# A helical minibinder on a HEAT repeat surface

The surface we are looking at belongs to a HEAT repeat domain-containing protein from Providencia. It is a stretch of helices and short loops near the C-terminal end of the sequence shown, where hydrophobic side chains lie among serines and charged residues. A 91-residue minibinder covers it with its second and third helices.

The target sequence: MENNIILTLIELTNRSNDDVKIAAITALGDYKATVEQQAAISRLLALCKDPNRDVAISAIRSLSKLSEFF

The starting binder: DEIKKLIKKTKKAEKKLKKKAKKLKKKGKLSKEVEKKISIGEQFFEAAQEFNKMIKKDGGSKKEEKAVKELLKKALKIFDITFEFIIKNLQ

Predicted starting complex, target first:
């Protein structure tokens, strides 16, 4: 199922390794299908408040990339 | 400050859009699709403002400031496009 990729990426953003989180966040921003998954958008919005600034900036950037598909 | 100006401009666009949308919603003329676009714009705007507050506490990098500006511009664009849609289509 195509949506399994988005769900897997969301779960990877919950890992304690910040490099893994950033990679998953970046990938979410590169899939147009992400905008169809409310859970992905909600997770990205929450990650904008991550105490690790590199994680937060990655989430901000991914939301910016996705903005035109809404 | 460019970010400060963008925040003021985006806030004005948000208020203008929400006032129009509120009137149409009371008349049952506001679609779920339009409500979703307004909500997305609000959430992007809030996220950009909260991140800007965080980076201002200790001085943000150029990379971080650029990211704030980018998301603010996207939120503003969502508000402007949604307002234009309403004016053209929901007389």
């Amino acid at each position: 199922m195509e949506n399994n990729i988005i769900l897997t990426l969301i779960e990877l953003t919950n890992r304690s390794n910040d490099d893994v989180k950033i990679a998953a966040i970046t990938a979410l921003g590169d899939y147009k299908a992400t905008v169809e998954q409310q859970a992905a958008i909600s997770r990205l919005l929450a990650l904008c408040k991550d105490p690790n600034r590199d994680v937060a900036i990655s989430a901000i950037r991914s939301l910016s990339k996705l903005s035109e598909f809404f | 400050d460019e970010i400060k100006k963008l925040i003021k401009k985006t806030k004005k666009a948000e208020k203008k859009l929400k006032k129009k949308a509120k009137k149409l919603k009371k008349k049952g003329k506001l679609s779920k699709e339009v409500e979703k676009k307004i909500s997305i714009g609000e959430q992007f705007f809030e996220a950009a403002q909260e991140f800007n507050k965080m980076i201002k506490k200790d001085g943000g990098s150029k990379k971080e400031e650029k990211a704030v500006k980018e998301l603010l511009k996207k939120a503003l664009k969502i508000f402007d496009i949604t307002f234009e849609f309403i004016i053209k289509n929901l007389q």

Every structure and every effect on binding here comes from computational prediction, not from measurement. In each step, a script makes substitutions in the binder, and we compare the variant with the incumbent, the best design so far.

## The rim and the Arg53 end

We begin with Q43N+K63N+K74Q, and the modelled interface deteriorates sharply. In the starting binder, Gln43 rests on the target's Leu45, Lys63 on its Ile57 and Arg61, and Lys74 on its Ser64 and Ser67. All three replacements are shorter, and the variant has no reliable placement on the target. Lost reach may outweigh any relief from removing a positive charge beside Arg61.

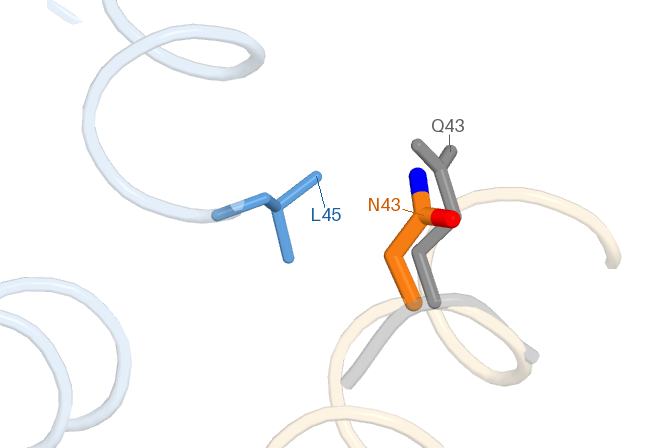
Q43N laid onto the earlier pose near Leu45, with the old side chain gray, the new one orange and target residues blue. Dashes in these pictures mark polar contacts in a single prediction; the text counts only contacts that most of the models share.

Step 2, K53E+M54K, is computed to be favorable. Binder position 53 makes no steady contact before or after. Met54 lay against the target's Lys49 and Arg53, whereas Lys54 keeps only Arg53. That arginine also changes partners, giving up the binder's Ile55 packing and Asp58 salt bridge for a hydrogen bond to the Gly59 backbone. The rearrangement may explain the gain, though we cannot credit either substitution alone. This variant becomes the incumbent.

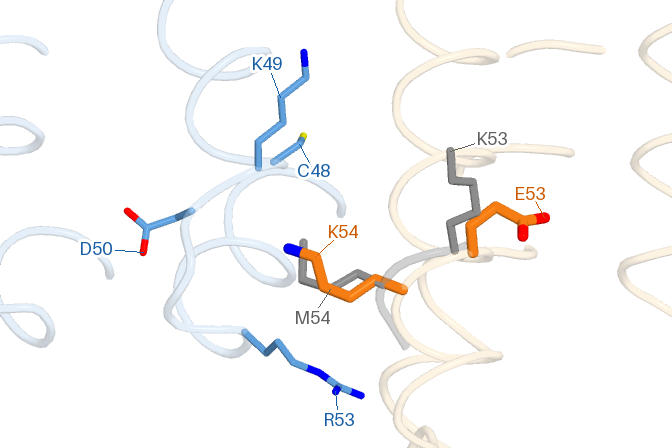
M54K and K53E, with the target's Cys48, Lys49, Asp50 and Arg53.

With D58F+E64D+E70H, the modelled interaction gets much weaker, and no dependable pose emerges. In the incumbent, Asp58 only grazes the target's Arg53 and Glu70 leans on its Ser64, while Glu64 forms a salt bridge with Arg53 and packs against Ile57. Aspartate keeps that charge but is a methylene shorter, so it may not reach. The two new rings could also contribute.

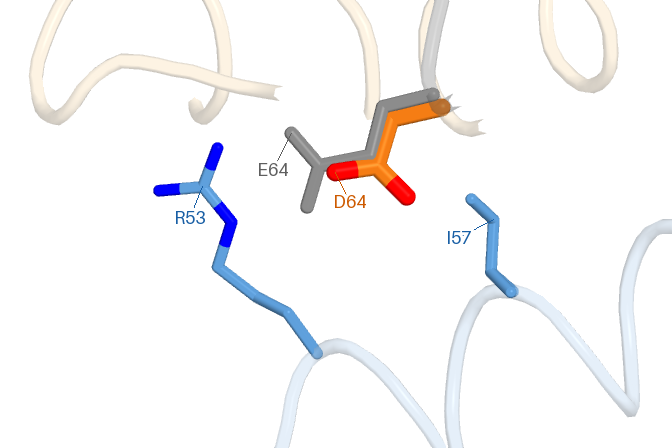
E64D laid onto the earlier pose, beside the target's Arg53 and Ile57.

## The hydrophobic stretch and its borders

Step 4 brings Q43Y+A67F, which is expected to be a far weaker binder. Aromatic rings replace the glutamine on the target's Leu45 and the alanine on its Ile57, and the model cannot settle on a complex. Where an alanine already touches the target, there is plausibly little room for phenylalanine.

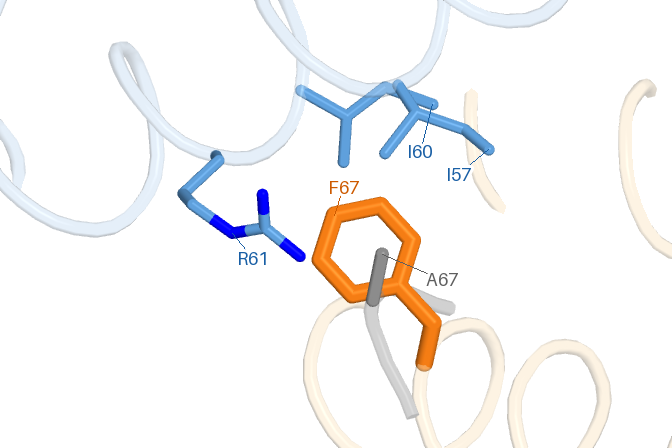
A67F, with the target's Ile57, Ile60 and Arg61.

Next is I40F+E64M, and the modelled interface deteriorates severely. Phe40 keeps the isoleucine's contact with the target's Phe70 and adds Ile41, while the binder's Ala67 shifts from Ile57 to Ile60. Met64 still lies against Arg53 and Ile57 but cannot form a salt bridge. Extra packing may be poor compensation for that charge pair, or the ring may itself disturb the fit.

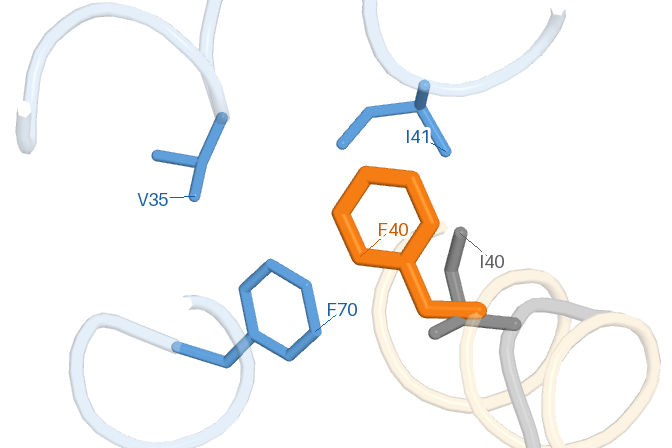
I40F, with the target's Val35, Ile41 and Phe70.

Q43I+E64R+L71E, step 6, is computed to be highly unfavorable, and the binder's position becomes uncertain. Isoleucine replaces the glutamine on the target's Leu45, arginine puts a like charge where Glu64 paired with Arg53, and glutamate replaces the leucine on Ile60 and Leu63. Charge repulsion and a carboxylate on a hydrophobic patch are both likely costs.

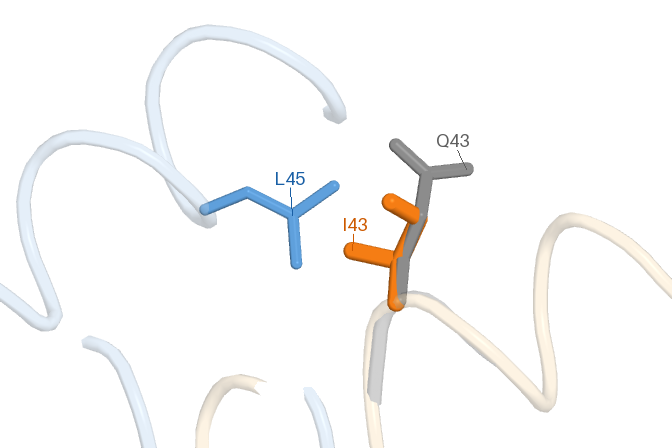
Q43I laid onto the earlier pose, next to the target's Leu45.

For Q43N+K63M, the modelled interaction again gets far weaker, with no trustworthy pose. The binder's Lys63 packs on the target's Ile57 near the positive Arg61, so a neutral methionine looks reasonable on paper. But it arrives with the asparagine from step 1, which may fall short of Leu45, and we cannot separate their effects.

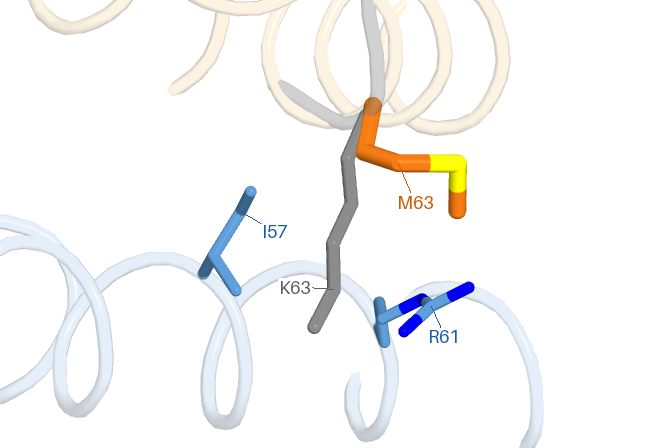
K63M laid onto the earlier pose, with the target's Ile57 and Arg61.

In step 8, A47E+F51W, the modelled interface deteriorates greatly. Glu47 keeps the alanine's contact with the target's Cys48 and adds a salt bridge to Lys49. Trp51 covers Ala56 and Ile60 as phenylalanine did, reaches Arg53 and Ile57 too, and hydrogen-bonds to the Cys48 backbone. These added contacts do not explain the loss; perhaps the larger side chains crowd a close fit.

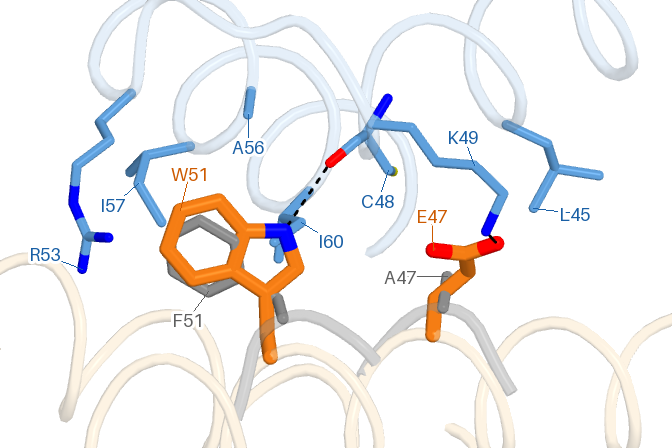
F51W and A47E, with the target's Cys48, Lys49, Arg53, Ala56, Ile57 and Ile60.

E70K+L71V is expected to bind much more weakly, and it finds no convincing position. The binder's charge reverses beside the target's Ser64, and valine replaces the leucine on Ile60 and Leu63. Valine is still hydrophobic, but it is shorter and less suited to a helix, so it may leave that patch poorly covered.

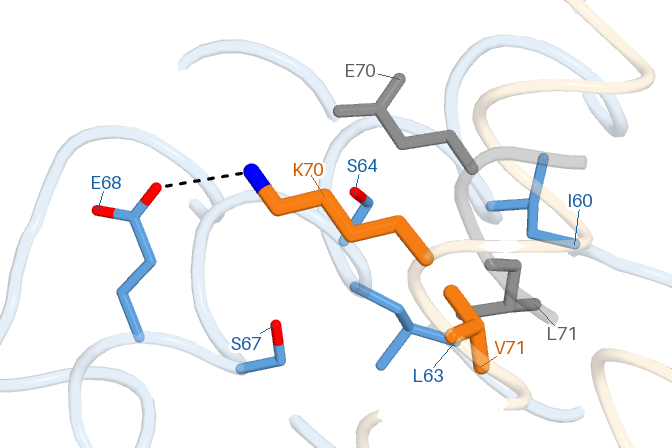
L71V and E70K, with the target's Ile60, Leu63, Ser64, Ser67 and Glu68.

Step 10, K36Q+E50I+L71Y, is computed to be strongly unfavorable, and again the pose is unresolved. The binder's Lys36 has no steady contact to lose, but its Glu50 has a salt bridge with the target's Lys49, which isoleucine cannot make. Tyrosine may also be too bulky and polar for the leucine's place on Ile60 and Leu63.

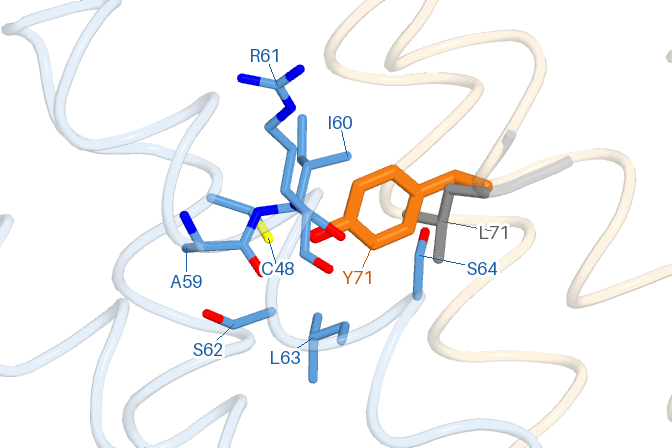
L71Y laid onto the earlier pose, near the target's Ile60, Leu63 and Ser64.

## Around the target's Ser67 and Phe70

With I40V+E50D+I81R, the modelled interface improves. Val40 preserves the packing on the target's Phe70 with a smaller side chain. The binder's Asp50 only brushes Lys49, so that salt bridge is evidently dispensable here. Ile81 had no steady contact, but Arg81 hydrogen-bonds to the backbone of the target's Ser67. A long hydrogen-bond donor reaching the backbone is a plausible source of the gain, though it is not tested alone. We carry all three substitutions into the new incumbent.

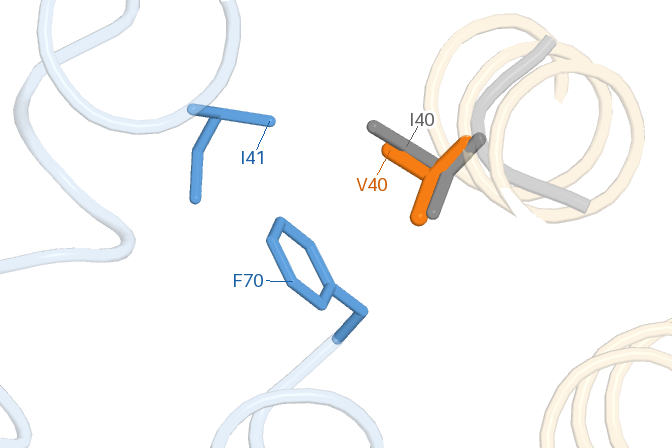
I40V, with the target's Ile41 and Phe70.

Step 12, Q43A+L71I+K74S, is expected to be a weaker binder than this incumbent. Ala43 still touches the target's Leu45, and Ile71 retains Ile60 and Leu63 while its backbone hydrogen-bonds to Ser64. Ser74 trades the lysine's packing across Ser64 and Ser67 for a hydrogen bond to Ser67. Farther away, the binder's Phe51 leaves Arg53, which it touches in the incumbent, and its Ala67 leaves Ile57. The new hydrogen bonds apparently do not repay the lost packing.

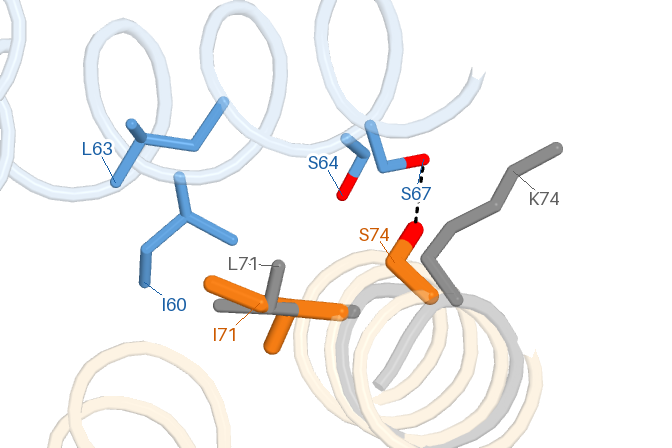
L71I and K74S, with the target's Ile60, Leu63, Ser64 and Ser67.

## Arg53 and the far end of the site

Now take K56A+E64D: the modelled interaction gets drastically weaker, and the binder has no well-defined pose. Its Lys56 makes no steady contact, so suspicion falls on shortening Glu64, the partner of the target's Arg53 and Ile57.

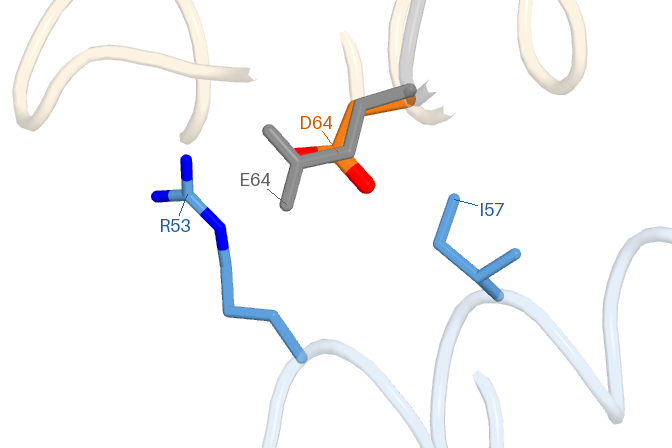
E64D laid onto the earlier pose, with the target's Arg53 and Ile57.

K36N+E64D is likewise computed to be very unfavorable, with no credible placement. The binder's Lys36 merely skims the target's Val35. Asp64 has now accompanied a lost pose in three different combinations, which suggests that the right charge is not enough without glutamate's length.

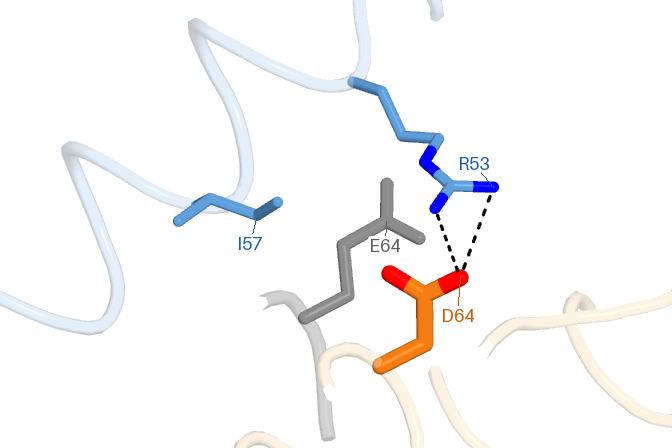
E64D, shown with the target's Arg53 and Ile57.

In step 15, F44H+K63Y, the modelled interface deteriorates steeply. Phe44 packs against the target's Leu63, Ser67 and Phe70, whereas the smaller, more polar histidine hardly reaches them. The binder's Arg81 also loses its hydrogen bond to Ser67. Tyr63 removes the like charge beside the target's Arg61, hydrogen-bonds to it and adds packing on Ile57. Those local gains seem unable to offset the loosened hydrophobic cluster.

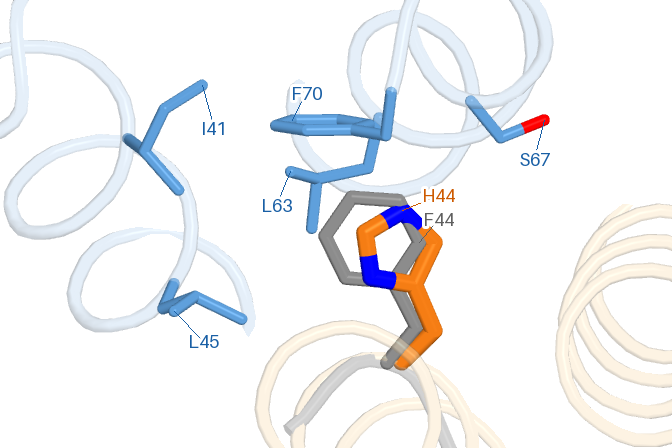
F44H, with the target's Ile41, Leu45, Leu63, Ser67 and Phe70.

K36N+I55T is expected to be a much weaker binder. Both positions lose only glancing contacts, with the target's Val35 and Arg53 respectively. Yet the binder's Ala47 comes off Cys48, and both its Phe51 packing and its Gly59 hydrogen bond to Arg53 disappear, although Asp58 now rests there. Threonine favors helices less than isoleucine does, and it may unsettle the end of the second helix.

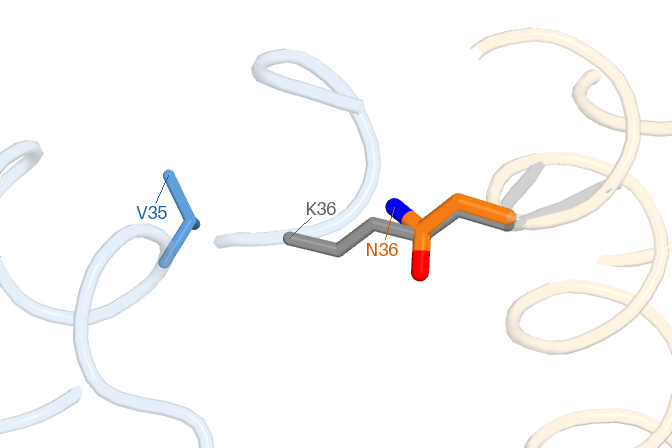
K36N, near the target's Val35.

## The serine edge and the Cys48 side

Step 17 is G59T+E70S+K74Q, and the modelled interaction gets far weaker. Ser70 hydrogen-bonds to the target's Ser64, where glutamate packed, and Gln74 keeps the lysine's packing while adding a hydrogen bond to Ser67. In the binder's loop, however, Thr59 loses the backbone hydrogen bond to Arg53, and Phe51 separates from that arginine too. Glycine may permit a backbone shape that threonine resists.

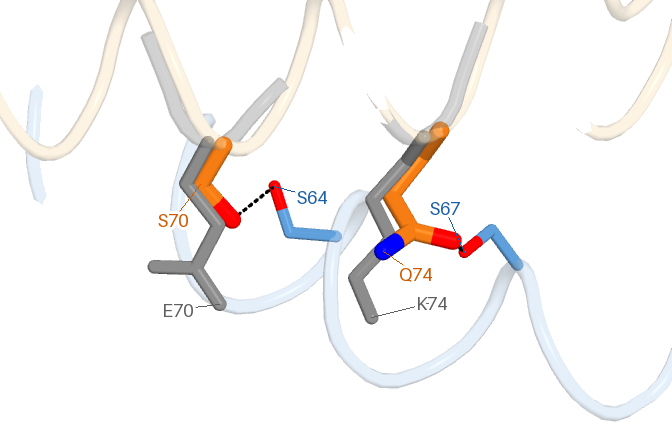
K74Q and E70S, with the target's Ser64 and Ser67.

K54R+L71M+R81K is computed to be heavily unfavorable. Lys54 only grazes the target's Asp50, Pro51 and Arg53, whereas Arg54 hydrogen-bonds to the backbone of its Cys48 and Asp50. Met71 keeps the leucine's partners, Ile60 and Leu63. But Lys81 loses the hydrogen bond to Ser67 and scarcely touches Phe70, and the binder's Phe51 again leaves Arg53. This fits a role for arginine's reach at position 81, without proving it.

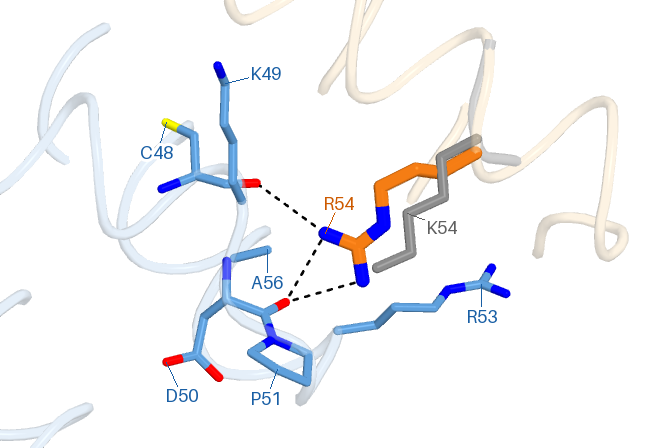
K54R, with the target's Cys48, Lys49, Asp50, Pro51 and Arg53.

With A47V+I55T, the modelled interface deteriorates. Val47 adds the target's Leu45 to the alanine's Cys48 contact, while Thr55 drops a faint contact with Arg53. As in step 16, the binder's Phe51 and Gly59 both let go of Arg53, which points toward the shared threonine. The binder's Ala67 also loses Ile57.

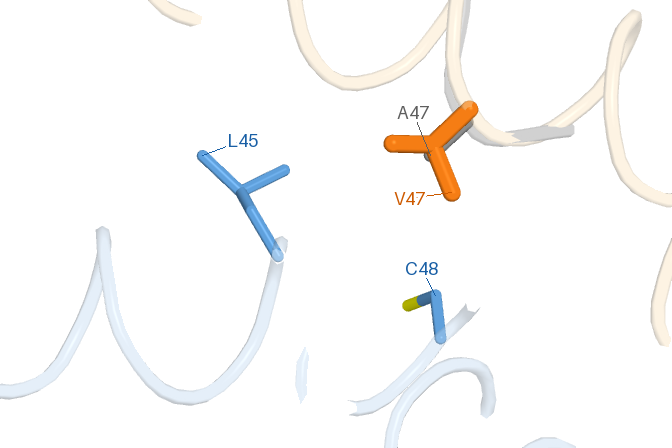
A47V, with the target's Leu45 and Cys48.

## What this surface asks of a binder

The best design overall is the incumbent from step 11, carrying I40V+E50D+K53E+M54K+I81R. It is expected to be a stronger binder than the starting design, and its interface is predicted with confidence.

Its sequence: DEIKKLIKKTKKAEKKLKKKAKKLKKKGKLSKEVEKKISVGEQFFEAAQDFNEKIKKDGGSKKEEKAVKELLKKALKIFDRTFEFIIKNLQ

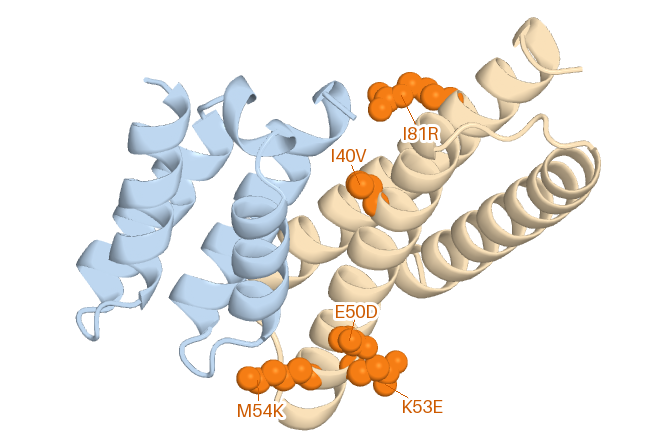
The whole final complex, with the target pale blue, the binder pale orange and side chains that differ from the start as orange spheres.

Because substitutions always come in groups, our lessons about single positions are inferences. The predictions favor a closely fitted hydrophobic center: the binder's Phe44 on the target's Leu63, Ser67 and Phe70, Phe51 on Arg53, Ala56, Ile57 and Ile60, and Leu71 on Ile60 and Leu63. Around it, they favor small side chains, with Ala47 against the target's Cys48, Ala67 against Ile57 and Val40 against Phe70.

The polar borders seem to need reach and the right backbone shape. The target's Arg53 is held by the binder's Glu64 and the backbone of Gly59, with Ile55 possibly supporting them. At the other end, the binder's Arg81 and Lys37 hydrogen-bond to the backbone of the target's Ser67 and Phe70 respectively. Along the rim, the predictions favor keeping the binder's long Gln43 on Leu45, Lys63 by Arg61, Glu70 on Ser64 and Lys74 across both serines.

They argue against shortening, neutralizing or reversing the binder's Glu64, replacing its Leu71 or central phenylalanines, enlarging its alanines, and putting threonine at position 55 or 59. Above all, they do not reward a new contact for its own sake: on this surface, added hydrogen bonds and packing repeatedly accompany weaker predicted binding when the existing fit is disturbed.